Editing a minibinder against an HTH arsR-type domain-containing protein

A phenylalanine, the only one in the binding site, sat on a helix of the target beside a stretch of beta strand, with acidic and basic side chains nearby. The target was an HTH arsR-type domain-containing protein from Bacteria candidate phyla, possibly one domain of a longer chain, and the binder was a 91-residue miniprotein. All structures and binding outcomes here came from computational prediction, and none was measured in an experiment.

Target sequence: MRDLKTAVRYLFISKVRIKVLRLFFLHPDVPYHIRGVVREVGEEINAVRRELLRLEHIRLLKSERKGNRLYFTLIDTFPFFDELLSIVYKTYGLGGEIIRCQKELGDVKYALLTKSYTKGIKTGMQDIDLLLIGKVNVPALTAAVQRAERQTGREINYTVLKESEFILRKKRRDVFVLGMLSGSKVMLIGDEDELVL

Starting binder: MELPPPARFVLEVRKKKPDKVRFTLRIVPPDAEDDDDDLSFMFTVFNAKPSKSNGGLEDLAKQAIEKAKQFFEKFASLSPDVKIVSVTVRQ

Computed backbone of the complex, before any changes:
Amino acid sequence: MRDLKTAVRYLFISKVRIKVLRLFFLHPDVPYHIRGVVREVGEEINAVRRELLRLEHIRLLKSERKGNRLYFTLIDTFPFFDELLSIVYKTYGLGGEIIRCQKELGDVKYALLTKSYTKGIKTGMQDIDLLLIGKVNVPALTAAVQRAERQTGREINYTVLKESEFILRKKRRDVFVLGMLSGSKVMLIGDEDELVL
Amino acid sequence: MELPPPARFVLEVRKKKPDKVRFTLRIVPPDAEDDDDDLSFMFTVFNAKPSKSNGGLEDLAKQAIEKAKQFFEKFASLSPDVKIVSVTVRQ
């Protein structure tokens, strides 16, 4: 990917680009046409079109014509896809709220966004978006989650475990706990290497 | 871990909007009061859309019980003698 330095520069220079990236990474399974993007990000249409075309040029987005409209979606094989997703998820929405409020959340040893949240896919009762492990201030967590739900429009399912309970369930290979740890995740608090030991 | 026999499930069902409910499932020691969050080993909050049946509160309770059972598939010991200690429905 020869354009990666250019992509990083553009991501940090443009407010319109940041808003476009937030939209696509927070709704990764939703295709948007240009006017749909304009409506969601609230920016001028020519600026939005320019940014969509630039992101397509570096192959972070792809486009497909359906009827009379051109729809854009993320390309999840982009070389820095996971890094960009992590940046967006740690700086905005649910991850941003958890990190911002960390001191108020109590003694939280680990906090993470699950594969279910990062893929935008819900397949049943095991579709937990946020896992926290530690001694959590429940009112503060509830408020942070509610703010994130208002910011993103995404309903949030979450689980809190005491550390001793997490260790016990992991040792016993509890399907619910292992399911939340499986696959791609975004660590908000704590070290992933320690989490999986 | 299979949960020890003394563990209890405390289920709260809260109606957020006409078409949305929030379920809070807590796993607590047998001696814990239903509303004592500090004694919970684990809690999970999730959102669901209620059935459109005419059952009202009873139908919500049935749905909540089924969702709790689905969370802990390995709770084979829960099938014959699992008790829901409380079901609370609020706006």
């Amino acid at each position: 990917m020869r354009d990666l330095k250019t992509a990083v520069r553009y991501l940090f220079i443009s407010k319109v680009r940041i808003k476009v990236l937030r939209l696509f990474f927070l709704h990764p399974d939703v295709p948007y046409h240009i006017r749909g993007v304009v409506r969601e990000v609230g920016e001028e249409i020519n600026a939005v079109r320019r940014e969509l075309l630039r992101l397509e040029h570096i192959r972070l987005l792809k486009s497909e014509r359906k009827g009379n409209r051109l729809y854009f979606t993320l390309i999840d094989t982009f070389p820095f896809f996971d890094e960009l997703l992590s940046i967006v998820y740690k700086t905005y929405g649910l991850g941003g709220e958890i990190i911002r409020c960390q001191k108020e959340l109590g003694d939280v040893k680990y906090a993470l966004l699950t594969k279910s949240y990062t893929k935008g896919i819900k397949t049943g009762m095991q579709d937990i978006d946020l896992l926290l492990i530690g001694k959590v201030n429940v009112p503060a967590l509830t408020a942070a989650v509610q703010r994130a739900e208002r910011q993103t429009g995404r309903e949030i399912n979450y689980t809190v475990l005491k550390e001793s309970e997490f260790i016990l369930r992991k040792k016993r290979r509890d399907v619910f706990v292992l399911g939340m740890l499986s696959g791609s995740k975004v660590m908000l608090i704590g070290d992933e290497d320690e989490l999986v030991l | 871990m299979e949960l020890p026999p003394p563990a209890r499930f405390v289920l709260e069902v809260r109606k957020k909007k006409p078409d949305k409910v929030r379920f809070t499932l807590r796993i607590v020691p047998p001696d814990a009061e239903d509303d004592d969050d500090d004694l919970s080993f684990m809690f999970t909050v999730f959102n669901a859309k209620p059935s459109k049946s005419n059952g009202g509160l009873e139908d919500l309770a049935k749905q909540a019980i089924e969702k709790a059972k689905q969370f802990f598939e390995k709770f084979a010991s829960l099938s014959p003698d699992v008790k829901i200690v409380s079901v609370t429905v609020r706006q």

That phenylalanine was target F176. In the starting model, the binder's third strand ran alongside the target strand from N157 to L161, with backbone hydrogen bonds from binder F41, F43 and V45 to target K162, V160 and Y158. The binder's helix lay against target M125 and F176. Each variant was made from the best design so far, called the baseline, and compared with it.

The first variant carried F71V, in the binder's helix, where the phenylalanine had rested against target F176. The edit was predicted to weaken binding, and the baseline stayed. The variant could not be placed reliably on the target, so its contacts were unknown. Valine is shorter than phenylalanine and less suited to a helix, and it may have left a gap at the interface or loosened the binder itself.

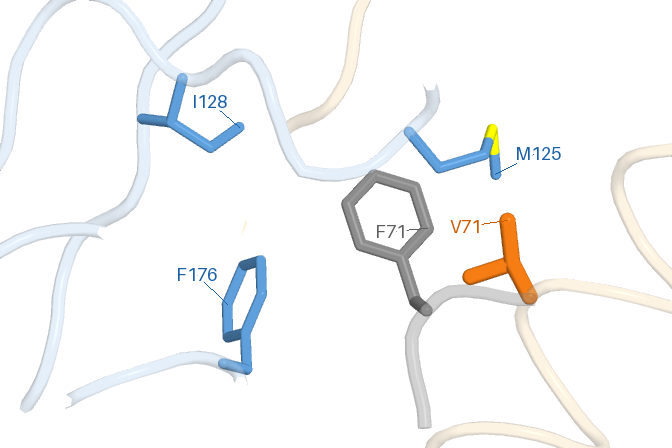
F71V laid onto the baseline pose near target M125, I128 and F176, with the old side chain in gray, the new one in orange and target residues in blue. The close-ups each come from a single predicted structure, whose polar contacts are dashed; the text counts only contacts that most of the models share.

L3I and F46L were tried together. Binder L3, in a loop, had made no lasting contact with the target, while F46, on the third strand, had leaned on target M125 and N157. The pair was expected to hurt and was dropped. Again no dependable pose emerged. Losing the broad ring at position 46 was the more obvious explanation, but neither edit was tested alone.

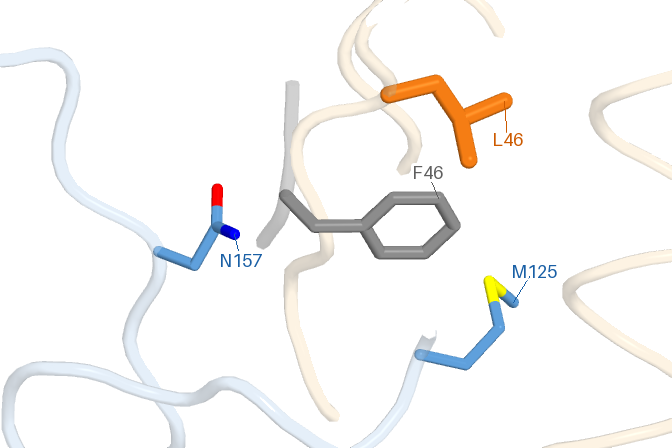
F46L laid onto the baseline pose, with target M125 and N157.

R22S shortened an arginine on the binder's second strand that had only grazed target Q146. It was predicted to be neutral and was not kept. The serine had no consistent partner, and elsewhere binder K74 came to rest on target Q126. In this pose the arginine apparently contributed little.

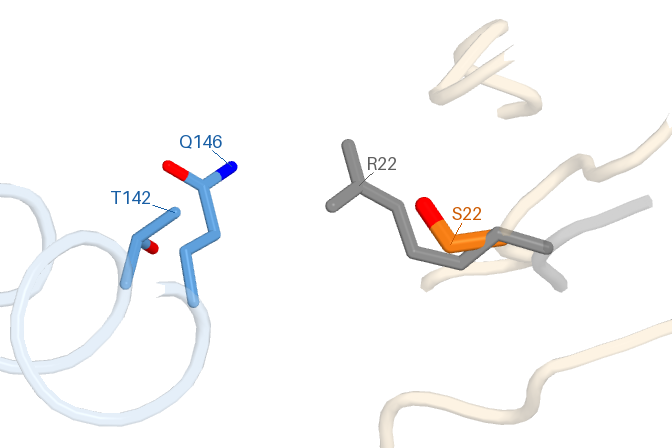
R22S, with target T142 and Q146.

T44Y changed a residue on the binder's third strand that had formed a hydrogen bond with target T159. The substitution was predicted to be deleterious, leaving the baseline in place. No trustworthy complex was obtained. Threonine favors strands and offers a hydroxyl at short range, whereas tyrosine holds its hydroxyl at the end of a ring that may not have fitted here.

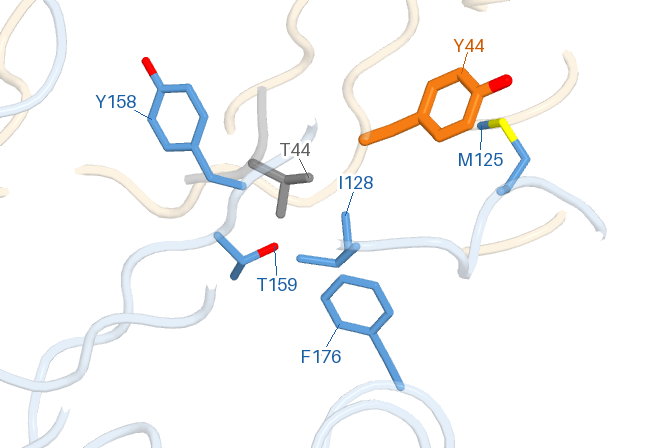
T44Y laid onto the baseline pose, among target M125, I128, Y158, T159 and F176.

T44H put histidine in place of the same threonine, the partner of target T159. This too was predicted to weaken binding and was discarded. Its pose was also unresolved. Both replacements could form hydrogen bonds in principle, so the two results suggested that the position needed a compact side chain and had little room for a ring.

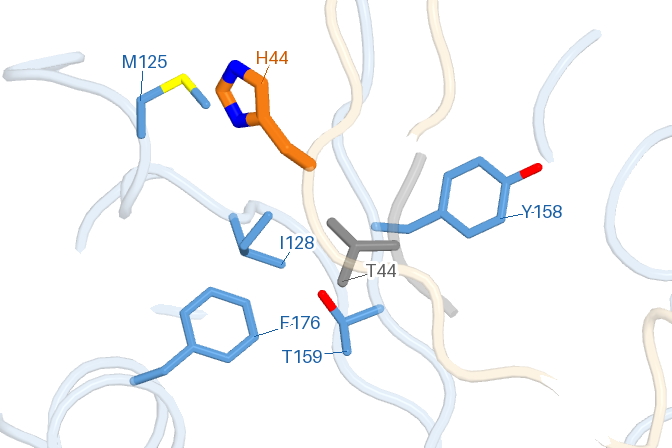
T44H laid onto the baseline pose, among target M125, I128, Y158, T159 and F176.

R14T altered the binder's first strand, at an arginine with no regular target contact. The edit was predicted to be tolerated, with no clear gain, and the baseline was unchanged. The threonine also stayed clear of the target. Binder K74 picked up target Q126 and binder M42 lost target F176, changes that either offset each other or mattered little.

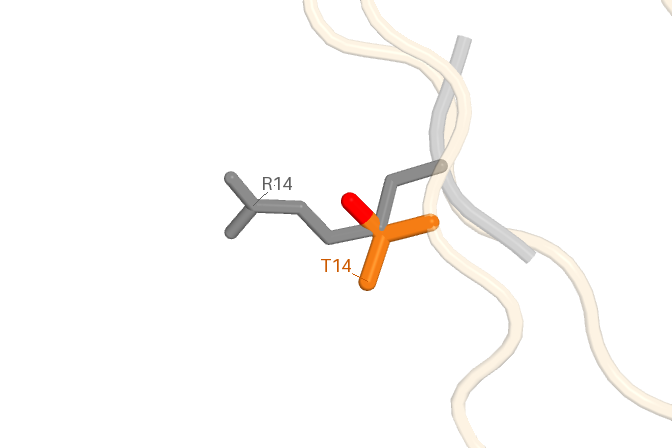
R14T, with no target residue close enough to be drawn.

F41G removed a side chain from the binder's third strand. The phenylalanine had lain against target E165, while its backbone paired with that of target K162. The edit was expected to help, and the variant became the baseline. The glycine only brushed target V160 and L161, and the pose shifted. Binder S40 took over the backbone pairing with K162, R22 reached target Y158, and M42 exchanged target T159 for V138. Binder K20 lost its packing against target E155, and D38 its hydrogen bond to K162. A bulky nonpolar ring beside a glutamate may have been an awkward fit, and removing it perhaps let the strand settle differently.

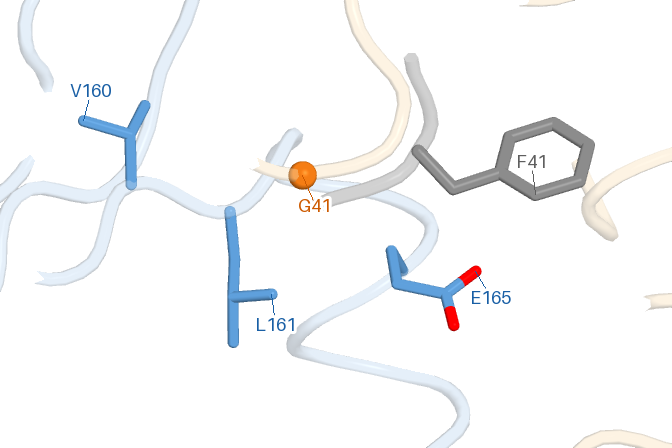
F41G, with target V160, L161 and E165.

The next variant combined F43L and S79Y. In the shifted pose, binder F43 on the third strand had touched target T159 and F176, and S79, in the loop after the helix, had held no stable contact. Together the edits were predicted to strengthen binding, and both were carried forward. The pose moved again. L43 sat against target V138 and V160 and paired with the V160 backbone, while Y79 formed a hydrogen bond with target E165. Binder G41 took the K162 pairing back from S40, D36 formed a salt bridge with K162, and K20 returned to target E155, although R22 left Y158 and M42 left V138. Leucine plausibly suited the two valines, and tyrosine had the reach that serine lacked, but the gain could not be divided between them.

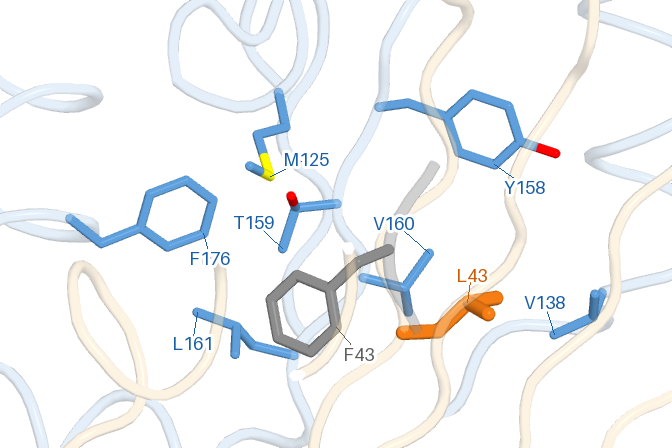
F43L, among target M125, V138, Y158, T159, V160, L161 and F176.

G41E was paired with L78V. Binder G41 had been bonded to the backbone of target K162, and L78, in the helix, had nestled against target R169 and R172. This combination was predicted to be damaging and was set aside. E41 kept the backbone pairing but brought its negative charge close to target E165, and V78 made only glancing contact with R172. As the pose shifted, binder F23 met target M125 and D37 met V138, but the D36 salt bridge, the Y79 hydrogen bond and the contact of binder F75 with target F176 disappeared. Charge repulsion, the shorter reach of valine, or both could have been responsible.

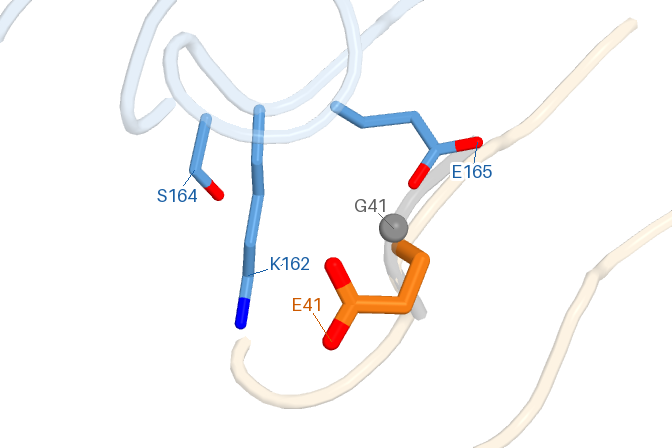
G41E, with target K162, S164 and E165.

F75E placed an acid in the binder's helix, where the phenylalanine had been in contact with target Q126 and F176. It was predicted to be highly advantageous, and this variant became the baseline. E75 formed a salt bridge with target R169. Binder M42 also gained contact with R169, the backbone of L78 formed a hydrogen bond with target R172, and F71 moved from target F176 to Q126. The likely reason was that a negative charge complemented this arginine-bearing helix better than a ring did, enough to outweigh the lost aromatic contacts.

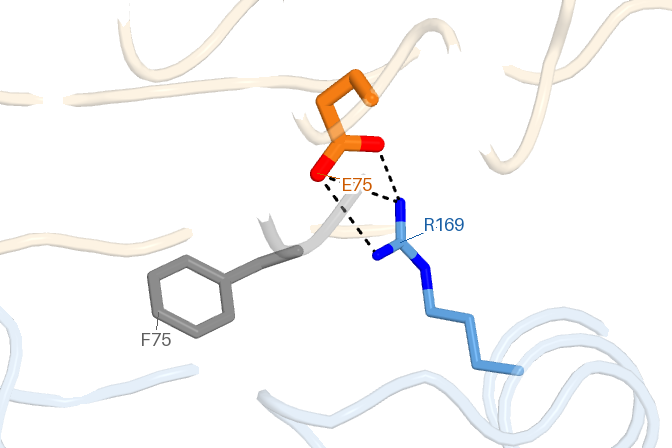
F75E, with the old binder laid onto the new pose and target R169 drawn.

M42A and E75L came as a pair. Binder M42, on the third strand, had spanned target T159, L161, R169 and F176, and E75 had held the salt bridge with R169. The variant was predicted to weaken binding greatly and was not adopted. In a shifted pose, A42 only skimmed target V160, L161 and E165. L75 touched F176 and made a backbone hydrogen bond to R169, but the salt bridge was gone, and binder Y79 no longer lay against E165. The variant had given up both a long nonpolar side chain and a charge pair, and their separate costs were unknown.

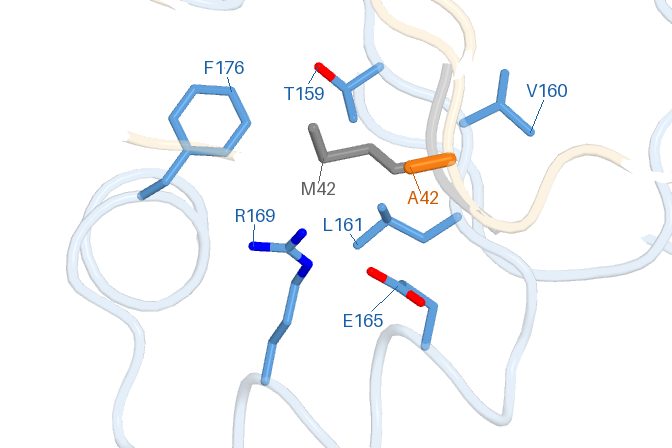
M42A, among target T159, V160, L161, E165, R169 and F176.

F23L and S40A were introduced together. Binder F23, on the second strand, had no persistent target contact, and S40, in a loop, had been just within reach of target K162. The pair was expected to hurt badly, so the baseline stood. Neither position changed its contacts. Elsewhere, binder D36 lost its salt bridge with K162, E75 came near the like charge of target D174, and F71 swung from target Q126 back to F176. The effect was probably indirect, through the binder's own packing or loop shape, and could not be assigned to either edit.

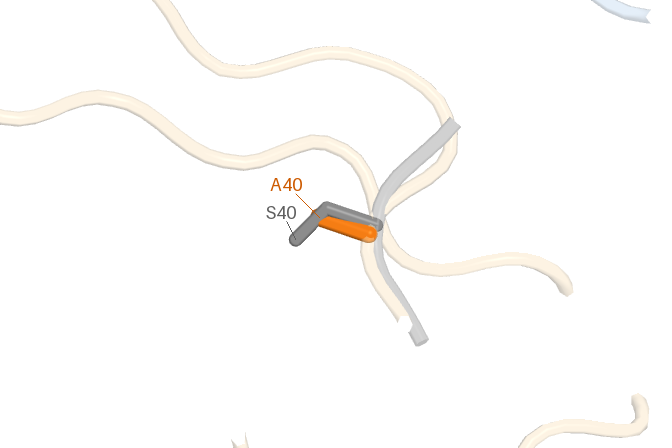
S40A, with no target residue close enough to be drawn.

Another variant joined P5D with N47K. Binder P5, in a loop, had no settled contact with the target. N47, on the third strand, had rested on target E155 and formed hydrogen bonds with target N157 through both backbone and side chain. The edits were predicted to be strongly deleterious and were dropped. The binding mode was too uncertain to read. Losing the asparagine's hydrogen bonding or the proline's rigidity might have been the cause.

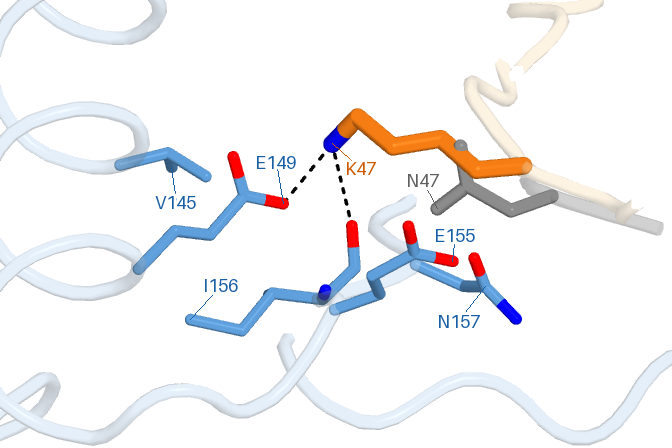
N47K from the variant that also carried P5D, with target V145, E149, E155, I156 and N157.

N47K was then tried alone, replacing the same asparagine next to target E155 and N157. It was predicted to be very damaging by itself and was not kept. K47 formed a salt bridge with target E149 and a hydrogen bond to the backbone of I156, and binder Q70 gained contact with target M125. The backbone bond to N157 survived, but the side-chain bond and the packing on E155 did not. The asparagine's short polar fit seemed to be worth more than a salt bridge made by a long, flexible lysine.

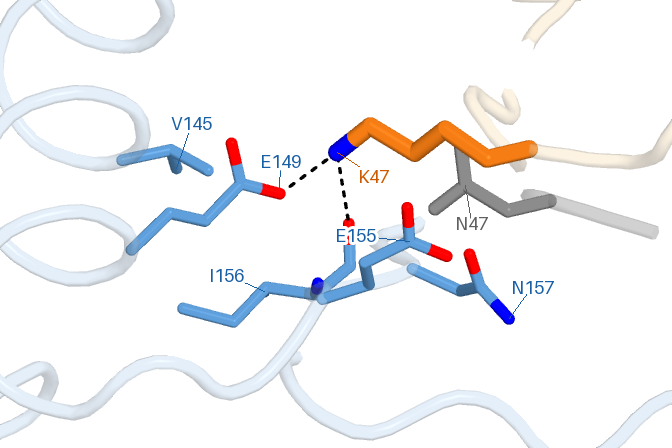
N47K alone, with target V145, E149, E155, I156 and N157.

K49R exchanged one basic residue for another in a binder loop, where the lysine had not engaged the target consistently. The edit was expected to hurt substantially, and the baseline remained. The arginine found no partner either, and binder F71 moved from target Q126 to F176. These contacts did not explain so large an effect.

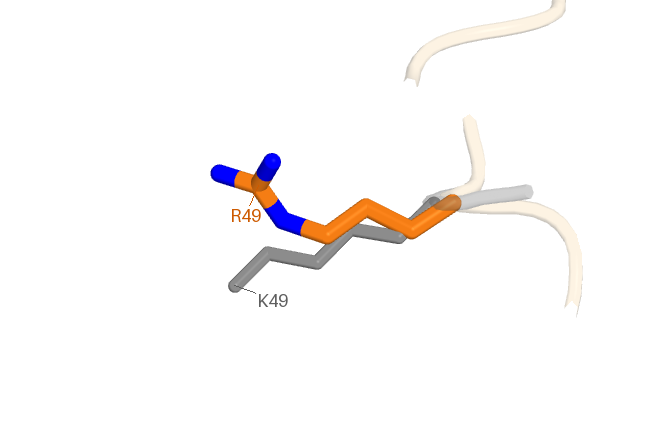
K49R, with no target residue close enough to be drawn.

P29D replaced a binder loop proline that had made slight contact with target E165. It was predicted to weaken binding sharply and was discarded. D29 had no steady partner. Binder K16 gained a salt bridge with target E155, L39 reached V160 and F46 reached I128, but D36 and D38 both lost their hold on target K162, and L78 lost its hydrogen bond to R172. The proline may have shaped the loop that presented those aspartates.

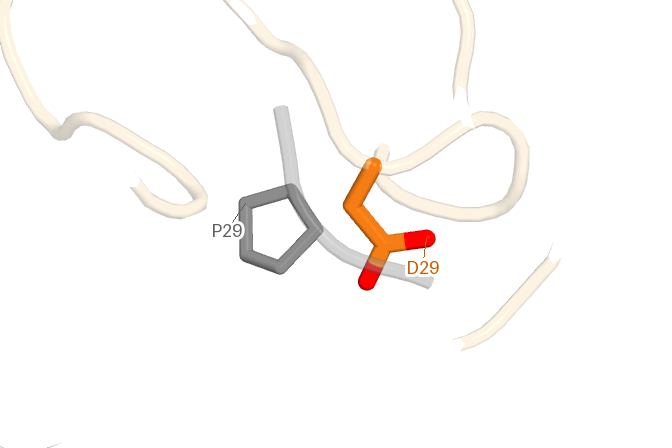
P29D, with the old binder laid onto the new pose and no target residue close enough to be drawn.

P4E changed a loop proline near the binder's N terminus that had no sustained target contact. This edit was predicted to be severely deleterious, and the baseline was retained. The glutamate made no lasting contact either, so the interface offered no explanation. An effect on the binder's own conformation was possible.

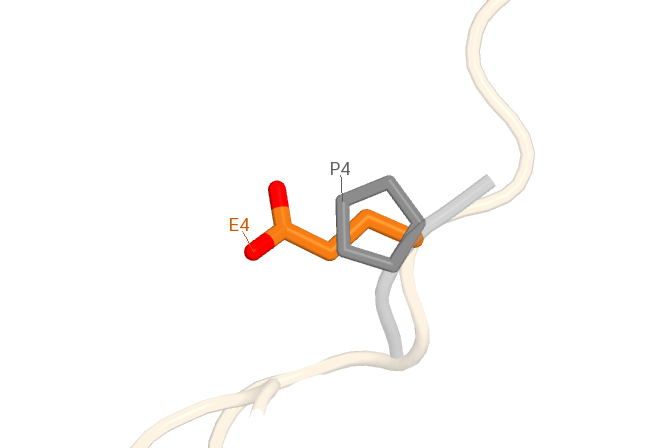
P4E, with no target residue close enough to be drawn.

The best design overall carried F41G, F43L, F75E and S79Y. It was predicted to bind far better than the starting design, and its interface was modelled with confidence.

Final binder: MELPPPARFVLEVRKKKPDKVRFTLRIVPPDAEDDDDDLSGMLTVFNAKPSKSNGGLEDLAKQAIEKAKQFFEKEASLYPDVKIVSVTVRQ

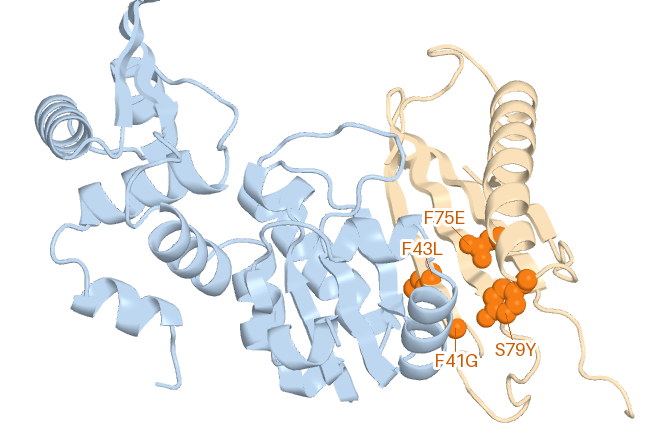
The whole final complex, with the target in pale blue, the binder in pale orange and the side chains that differ from the start as orange spheres.

For this target, the predictions favored a binder strand paired along the target's own, with the backbones of binder G41, L43 and V45 meeting target K162, V160 and Y158. Along that strand, the best model had glycine at 41, a long nonpolar side chain at 42 over target L161 and F176, leucine at 43 against V138 and V160, and an aromatic ring at 46. It had short polar residues at 44 and 47, bonded to target T159 and N157. In and just after the helix, the predictions favored a large ring at 71 and, most clearly, an acid at 75 facing target R169. Leucine at 78 beside R169, tyrosine at 79 reaching E165, and binder D36 and D38 at K162 rounded out the interface, though none was tested alone.

The predictions went against rings at binder position 44, valine at 71 and lysine at 47. With less certainty, because the edits came in pairs, they also disfavored an acid at 41 near target E165, smaller side chains at 42, 46 and 78, and a nonpolar replacement for E75. They favored leaving binder P4, P29 and K49 alone, even though these residues had little or no contact with the target.